Side-chain variants of a nanobody against flagellar protein FliS

The site considered here on FliS, a flagellar protein from Bacillaceae, is a largely helical surface where nonpolar side chains lie among polar and charged ones. A binder has to fit this mixed surface while compensating any polar group that it takes out of water. The binder is a 115-residue nanobody, and each mutant is compared with the current lead, the best design up to that point. All structures are computational predictions, and all outcomes are computed from their interfaces rather than measured.

Target sequence: MDFLTEELLYQKTSQQLTAMLYEKAILNIEESIEHIHNKDFYTANENLKNTSDILHRLGVGLKYEAGVIAEQLDTIYNYVAERVVEGNMKKDITILQDAHRVLTEISAAWNKVMSEEVAQKRPSVHRKLSSYERQISTTTL

Starting nanobody: QLQLVESGGGLVQAGGSMRLSCAASRNFGIIGMGWHRQAPGKQRELVAKILFSVTFYADSVKGRFTISRDNTKNTVYLQMNSLKVEDTAVYYCAAGGLLSSSFYWGQGTQVTVSS

Residues are numbered sequentially along each chain, not by an antibody scheme, and every swap is in the binder.

With V54N, in CDR2, the modelled interface deteriorates sharply. The valine sits against target I76, Y79 and V102, whereas the mutant cannot be placed reliably on FliS. Asparagine is similar in size, so the likely problem is a polar amide in nonpolar surroundings.

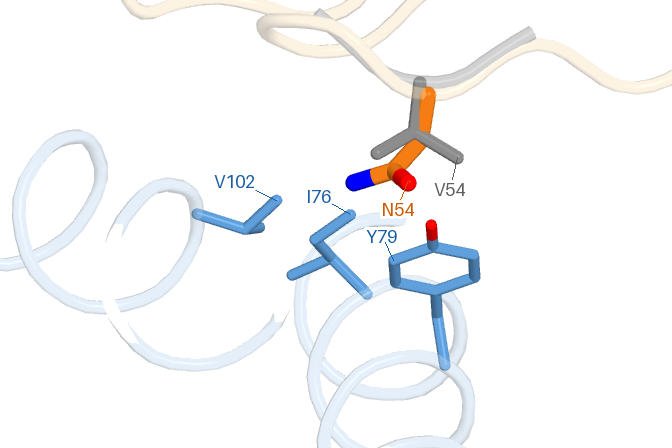
V54N is overlaid on the earlier design's pose, with the old side chain in gray, the new one in orange, and target I76, Y79 and V102 in blue. Only one of the repeated predictions is pictured each time, with dashes for its possible hydrogen bonds; the description keeps to bonds found in a majority of the models.

The neighbouring swap S53A is predicted to be severely damaging. The serine hydrogen-bonds to target R101 and E105, and alanine lacks the hydroxyl needed to do so. No dependable pose emerges for the mutant, which suggests that these bonds help position the starting design.

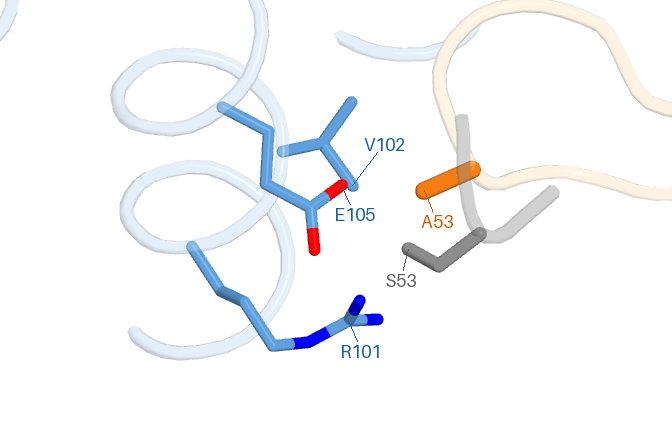
S53A is overlaid on the earlier design's pose beside target R101, V102 and E105.

I31L, in CDR1, makes the modelled interaction weaker. Isoleucine rests on target L73, while leucine finds no consistent contact. The two are isomers, so the position of the branch probably matters more than hydrophobicity alone.

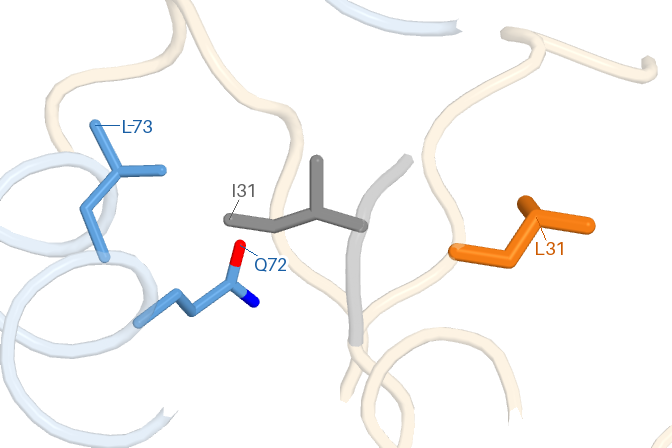
I31L is shown with target Q72 and L73.

With L98F, in CDR3, the modelled interface improves. Phenylalanine keeps the leucine's contacts with target L73, W110 and V113 and also reaches A109, although binder L99 loses touch with target E117. The larger, flat ring appears to fill this nonpolar patch more completely. This mutant becomes the current lead.

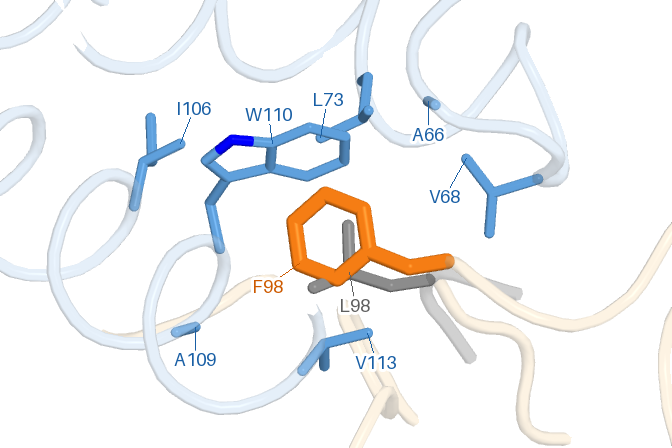
L98F is shown among target A66, V68, L73, I106, A109, W110 and V113.

G32Y, in CDR1, is predicted to be advantageous. The glycine's backbone hydrogen bond to target Q72 gives way to a tyrosine lying against the same residue. Elsewhere, binder K49 gains a hydrogen bond to Q72 and binder S100 meets target I69, while binder I31 and F52 lose contact with target Q72 and A109, respectively. Giving the glutamine both an aromatic surface and a polar partner plausibly outweighs the losses. The swap is carried forward with L98F.

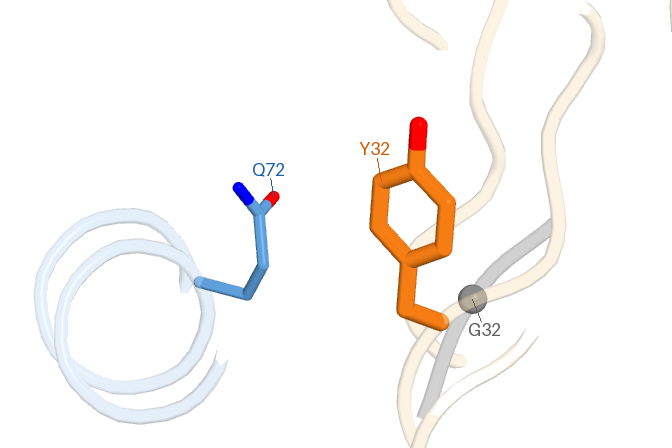
G32Y is shown beside target Q72.

Y32K, at the same position, is expected to give a much weaker binder. Lysine still touches target Q72, but the nanobody shifts. Binder K49 loses its bond to Q72, and binder I31 and S100 part from target L73 and I69, although binder F52 regains target A109. A flexible, charged chain seems unable to support the arrangement that the ring allows.

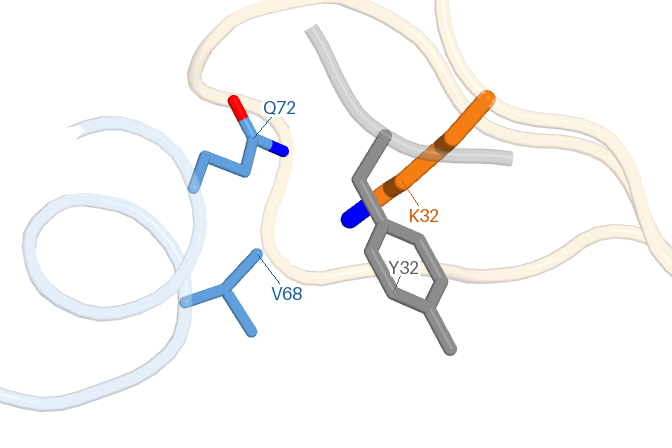
Y32K is shown with target V68 and Q72.

When S53A is made in the G32Y/L98F lead, the modelled interface deteriorates. Serine bonds to target R101 and E105, with a backbone hydrogen bond to E105 as well, while alanine only grazes them. Target L73 also exchanges binder I31 for F52 as a partner. The penalty is smaller than in the starting design, perhaps because the rest of the interface now holds the pose better.

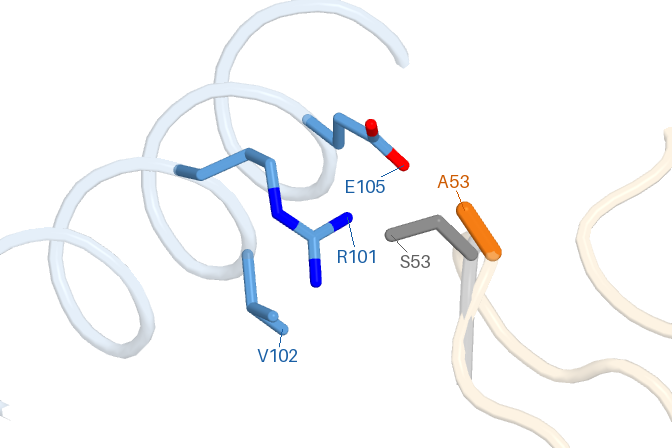
S53A is shown with target R101, V102 and E105.

V54W is predicted to be highly damaging. Valine nestles among target I76, Y79 and V102, but with tryptophan the nanobody has no trustworthy placement. The indole is probably too bulky for this space. Taken with V54N, the result suggests that the position needs a side chain that is both small and nonpolar.

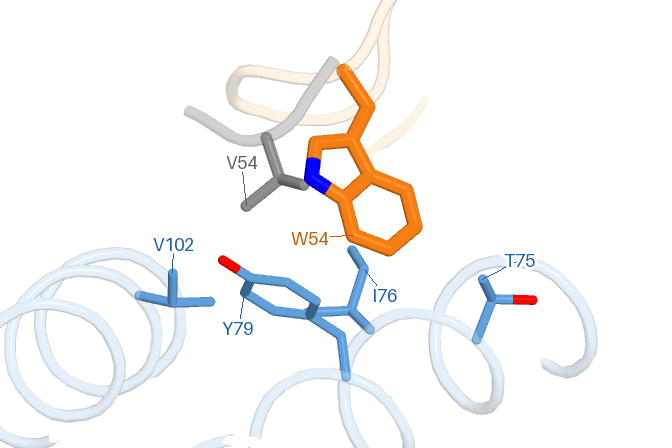
V54W is shown with target T75, I76, Y79 and V102.

The S53E mutant is expected to be a weaker binder. Glutamate might seem a partner for target R101, but it settles against target E105, and the serine's hydrogen bonds disappear. Their loss, together with repulsion between neighbouring carboxylates, probably accounts for the result.

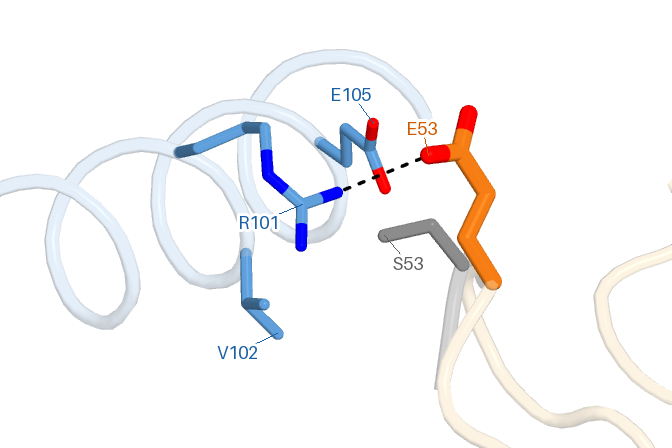
S53E is shown beside target R101, V102 and E105.

With S100D, in CDR3, the modelled interaction gets stronger. Serine lies against target I69, whereas aspartate hardly reaches it and gains no new partner, so the contacts do not explain the improvement. The current lead becomes G32Y/L98F/S100D.

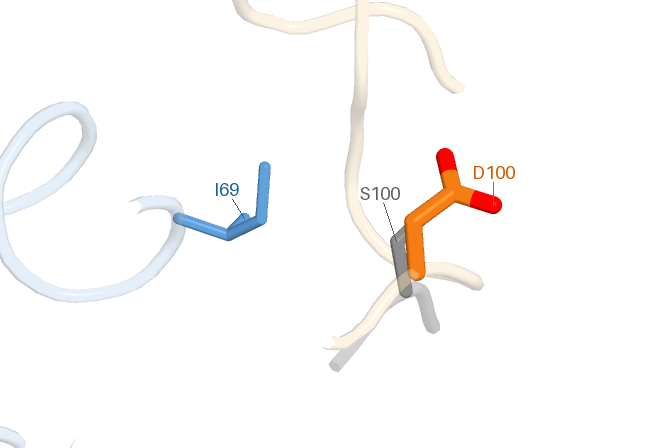
S100D is shown next to target I69.

F98W makes the modelled interaction weaker. Tryptophan retains the contacts with target L73, A109, W110 and V113 and adds I106. Reaching more residues need not mean fitting them better: this patch appears to suit phenylalanine more than either the smaller leucine or the larger indole.

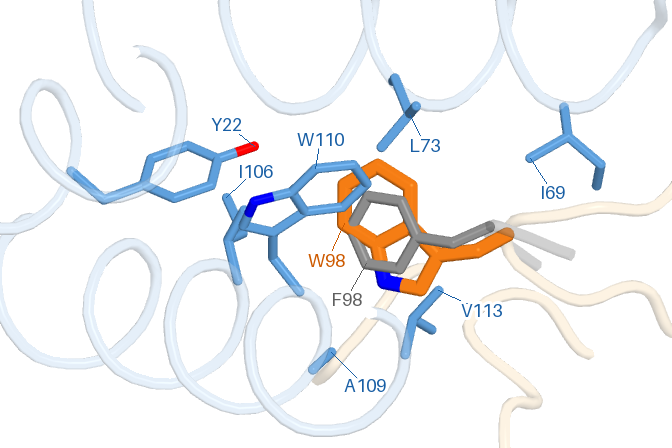
F98W is shown among target Y22, I69, L73, I106, A109, W110 and V113.

The modelled interface deteriorates greatly with S53Q. Glutamine still hydrogen-bonds to target R101 and E105, but it also presses against E105, and the backbone bond to that residue is lost. Elsewhere, the backbones of binder S101 and target V68 form a hydrogen bond. The longer chain may hinder the close approach that serine permits, although the contacts leave unclear why it fares so much worse than serine when the similarly sized glutamate cost the previous lead less.

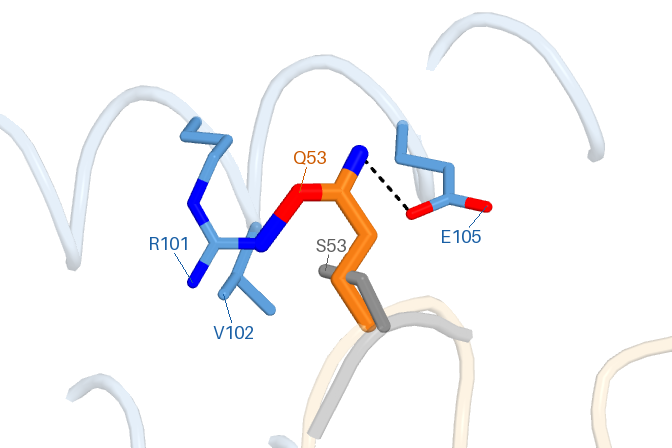
S53Q is shown with target R101, V102 and E105.

F103A, in CDR3, is predicted to be damaging. The phenyl ring covers target V68, I69 and Q72, while alanine merely brushes V68. A methyl group presumably leaves too much of this surface uncovered.

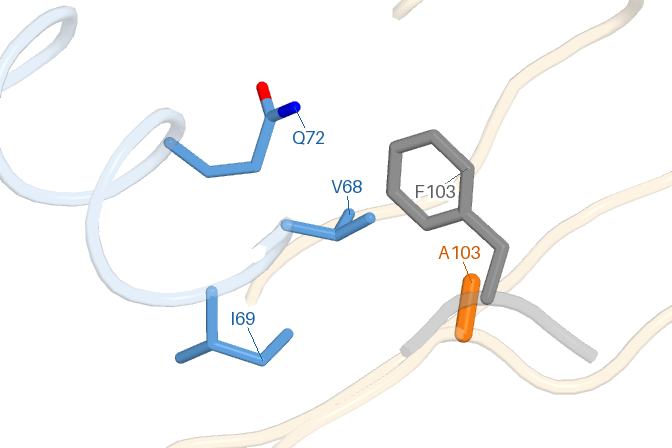
F103A is shown beside target V68, I69 and Q72.

The CDR2 mutant F52Y is expected to be a far weaker binder. In the current lead, the phenylalanine touches target I76, E105, I106 and A109, and tyrosine keeps all but I76. Binder L99 gains contacts with target V125 and L129, and binder S101 a backbone bond with target V68, but these do not compensate. The added hydroxyl is probably hard to accommodate in a close-fitting, mostly nonpolar space.

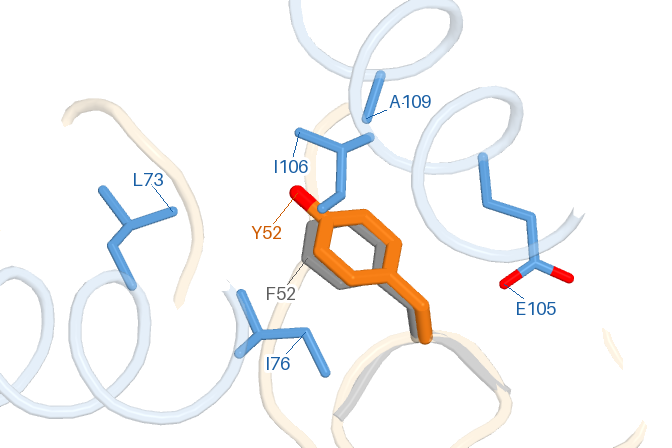
F52Y is shown among target L73, I76, E105, I106 and A109.

With G96R, in CDR3, the modelled interaction gets much weaker. Glycine scarcely meets target I69, whereas arginine lies along target V68 and Q72 and hydrogen-bonds to the V68 backbone. Meanwhile, binder F28, I31 and F103 lose contact with target V113, L73 and I69, respectively. Making room for the long, charged chain seems to disturb nonpolar packing in both CDR1 and CDR3.

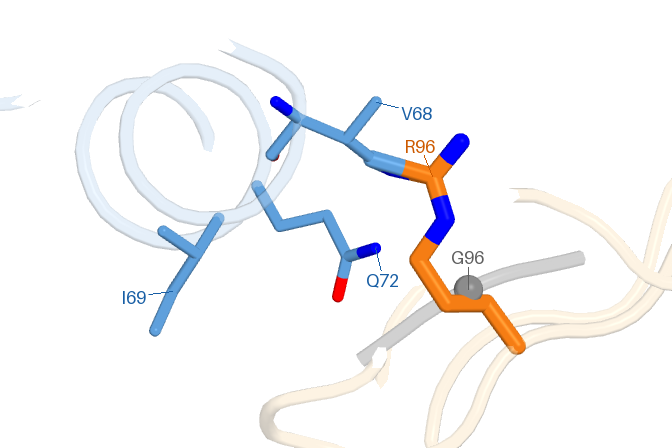
G96R is shown with target V68, I69 and Q72.

G29W, in CDR1, is predicted to be damaging. Glycine only skims target A109 and V113. Tryptophan rests on target V113 and E116, but binder F28 loses V113, so the new ring appears to compete with its neighbour for the same surface.

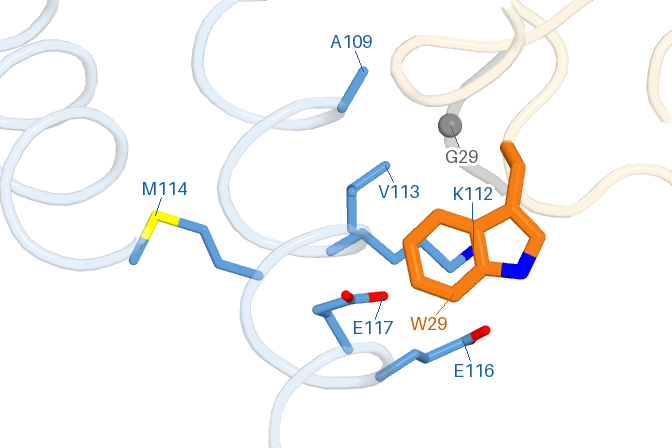
G29W is shown among target A109, K112, V113, M114, E116 and E117.

With G29I, the modelled interface deteriorates as well. Isoleucine engages target A109, K112 and V113 far more than glycine does, while binder F28 parts from target K112, V113 and E116. Both swaps at this position suggest that glycine is useful because it leaves room for F28, though its backbone flexibility may also contribute.

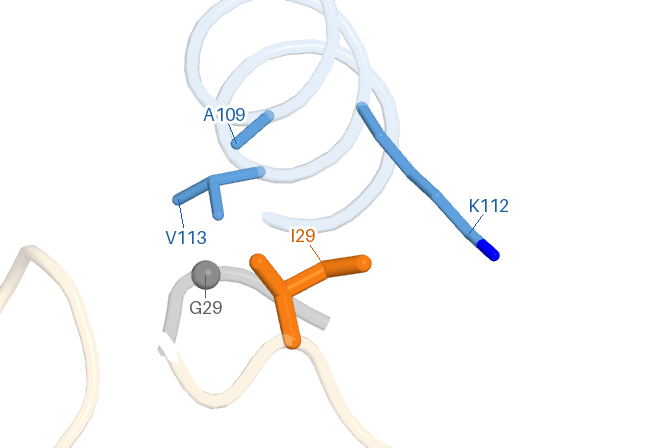
G29I is shown beside target A109, K112 and V113.

The best design overall is G32Y/L98F/S100D. Its interface is predicted with confidence, and it is expected to be a much stronger binder than the starting nanobody.

Final nanobody: QLQLVESGGGLVQAGGSMRLSCAASRNFGIIYMGWHRQAPGKQRELVAKILFSVTFYADSVKGRFTISRDNTKNTVYLQMNSLKVEDTAVYYCAAGGFLDSSFYWGQGTQVTVSS

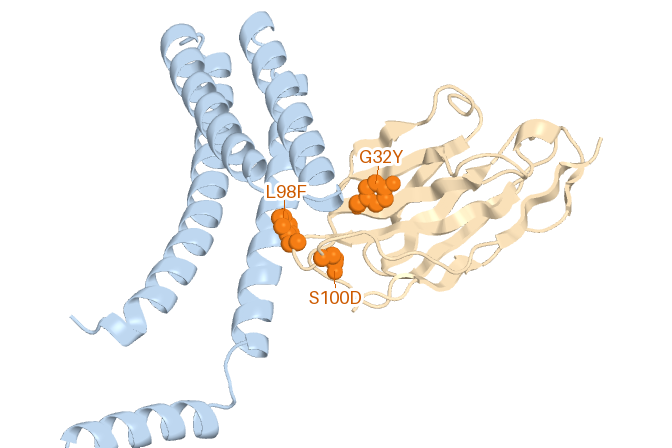
The whole final complex is shown with the target in pale blue, the binder in pale orange, and the side chains changed by G32Y/L98F/S100D as orange spheres.

The predictions favor a binder that covers the nonpolar parts of these FliS helices with closely sized side chains. Phenylalanine is preferred at binder position 98, against target L73, A109, W110 and V113, at position 52, against target I76, E105, I106 and A109, and at position 103, over target V68, I69 and Q72. Beta-branched residues suit the other tested nonpolar contacts, with binder V54 among target I76, Y79 and V102, and binder I31 on target L73. Binder F28, L51, F56 and L99 complete the packing but are not varied here.

Among the polar contacts, the predictions favor serine at binder position 53 to bond with target R101 and E105, and tyrosine at 32 against target Q72, which also bonds to binder K49. Aspartate is preferred to serine at binder position 100, for reasons that remain unclear. On the binder, the models disfavor polarity or extra bulk at 52 and 54, a ring larger than phenyl at 98, lysine at 32, and removing or lengthening the polar side chain at 53. They also disfavor large side chains in place of binder G29 and G96, where new contacts come at the expense of existing ones.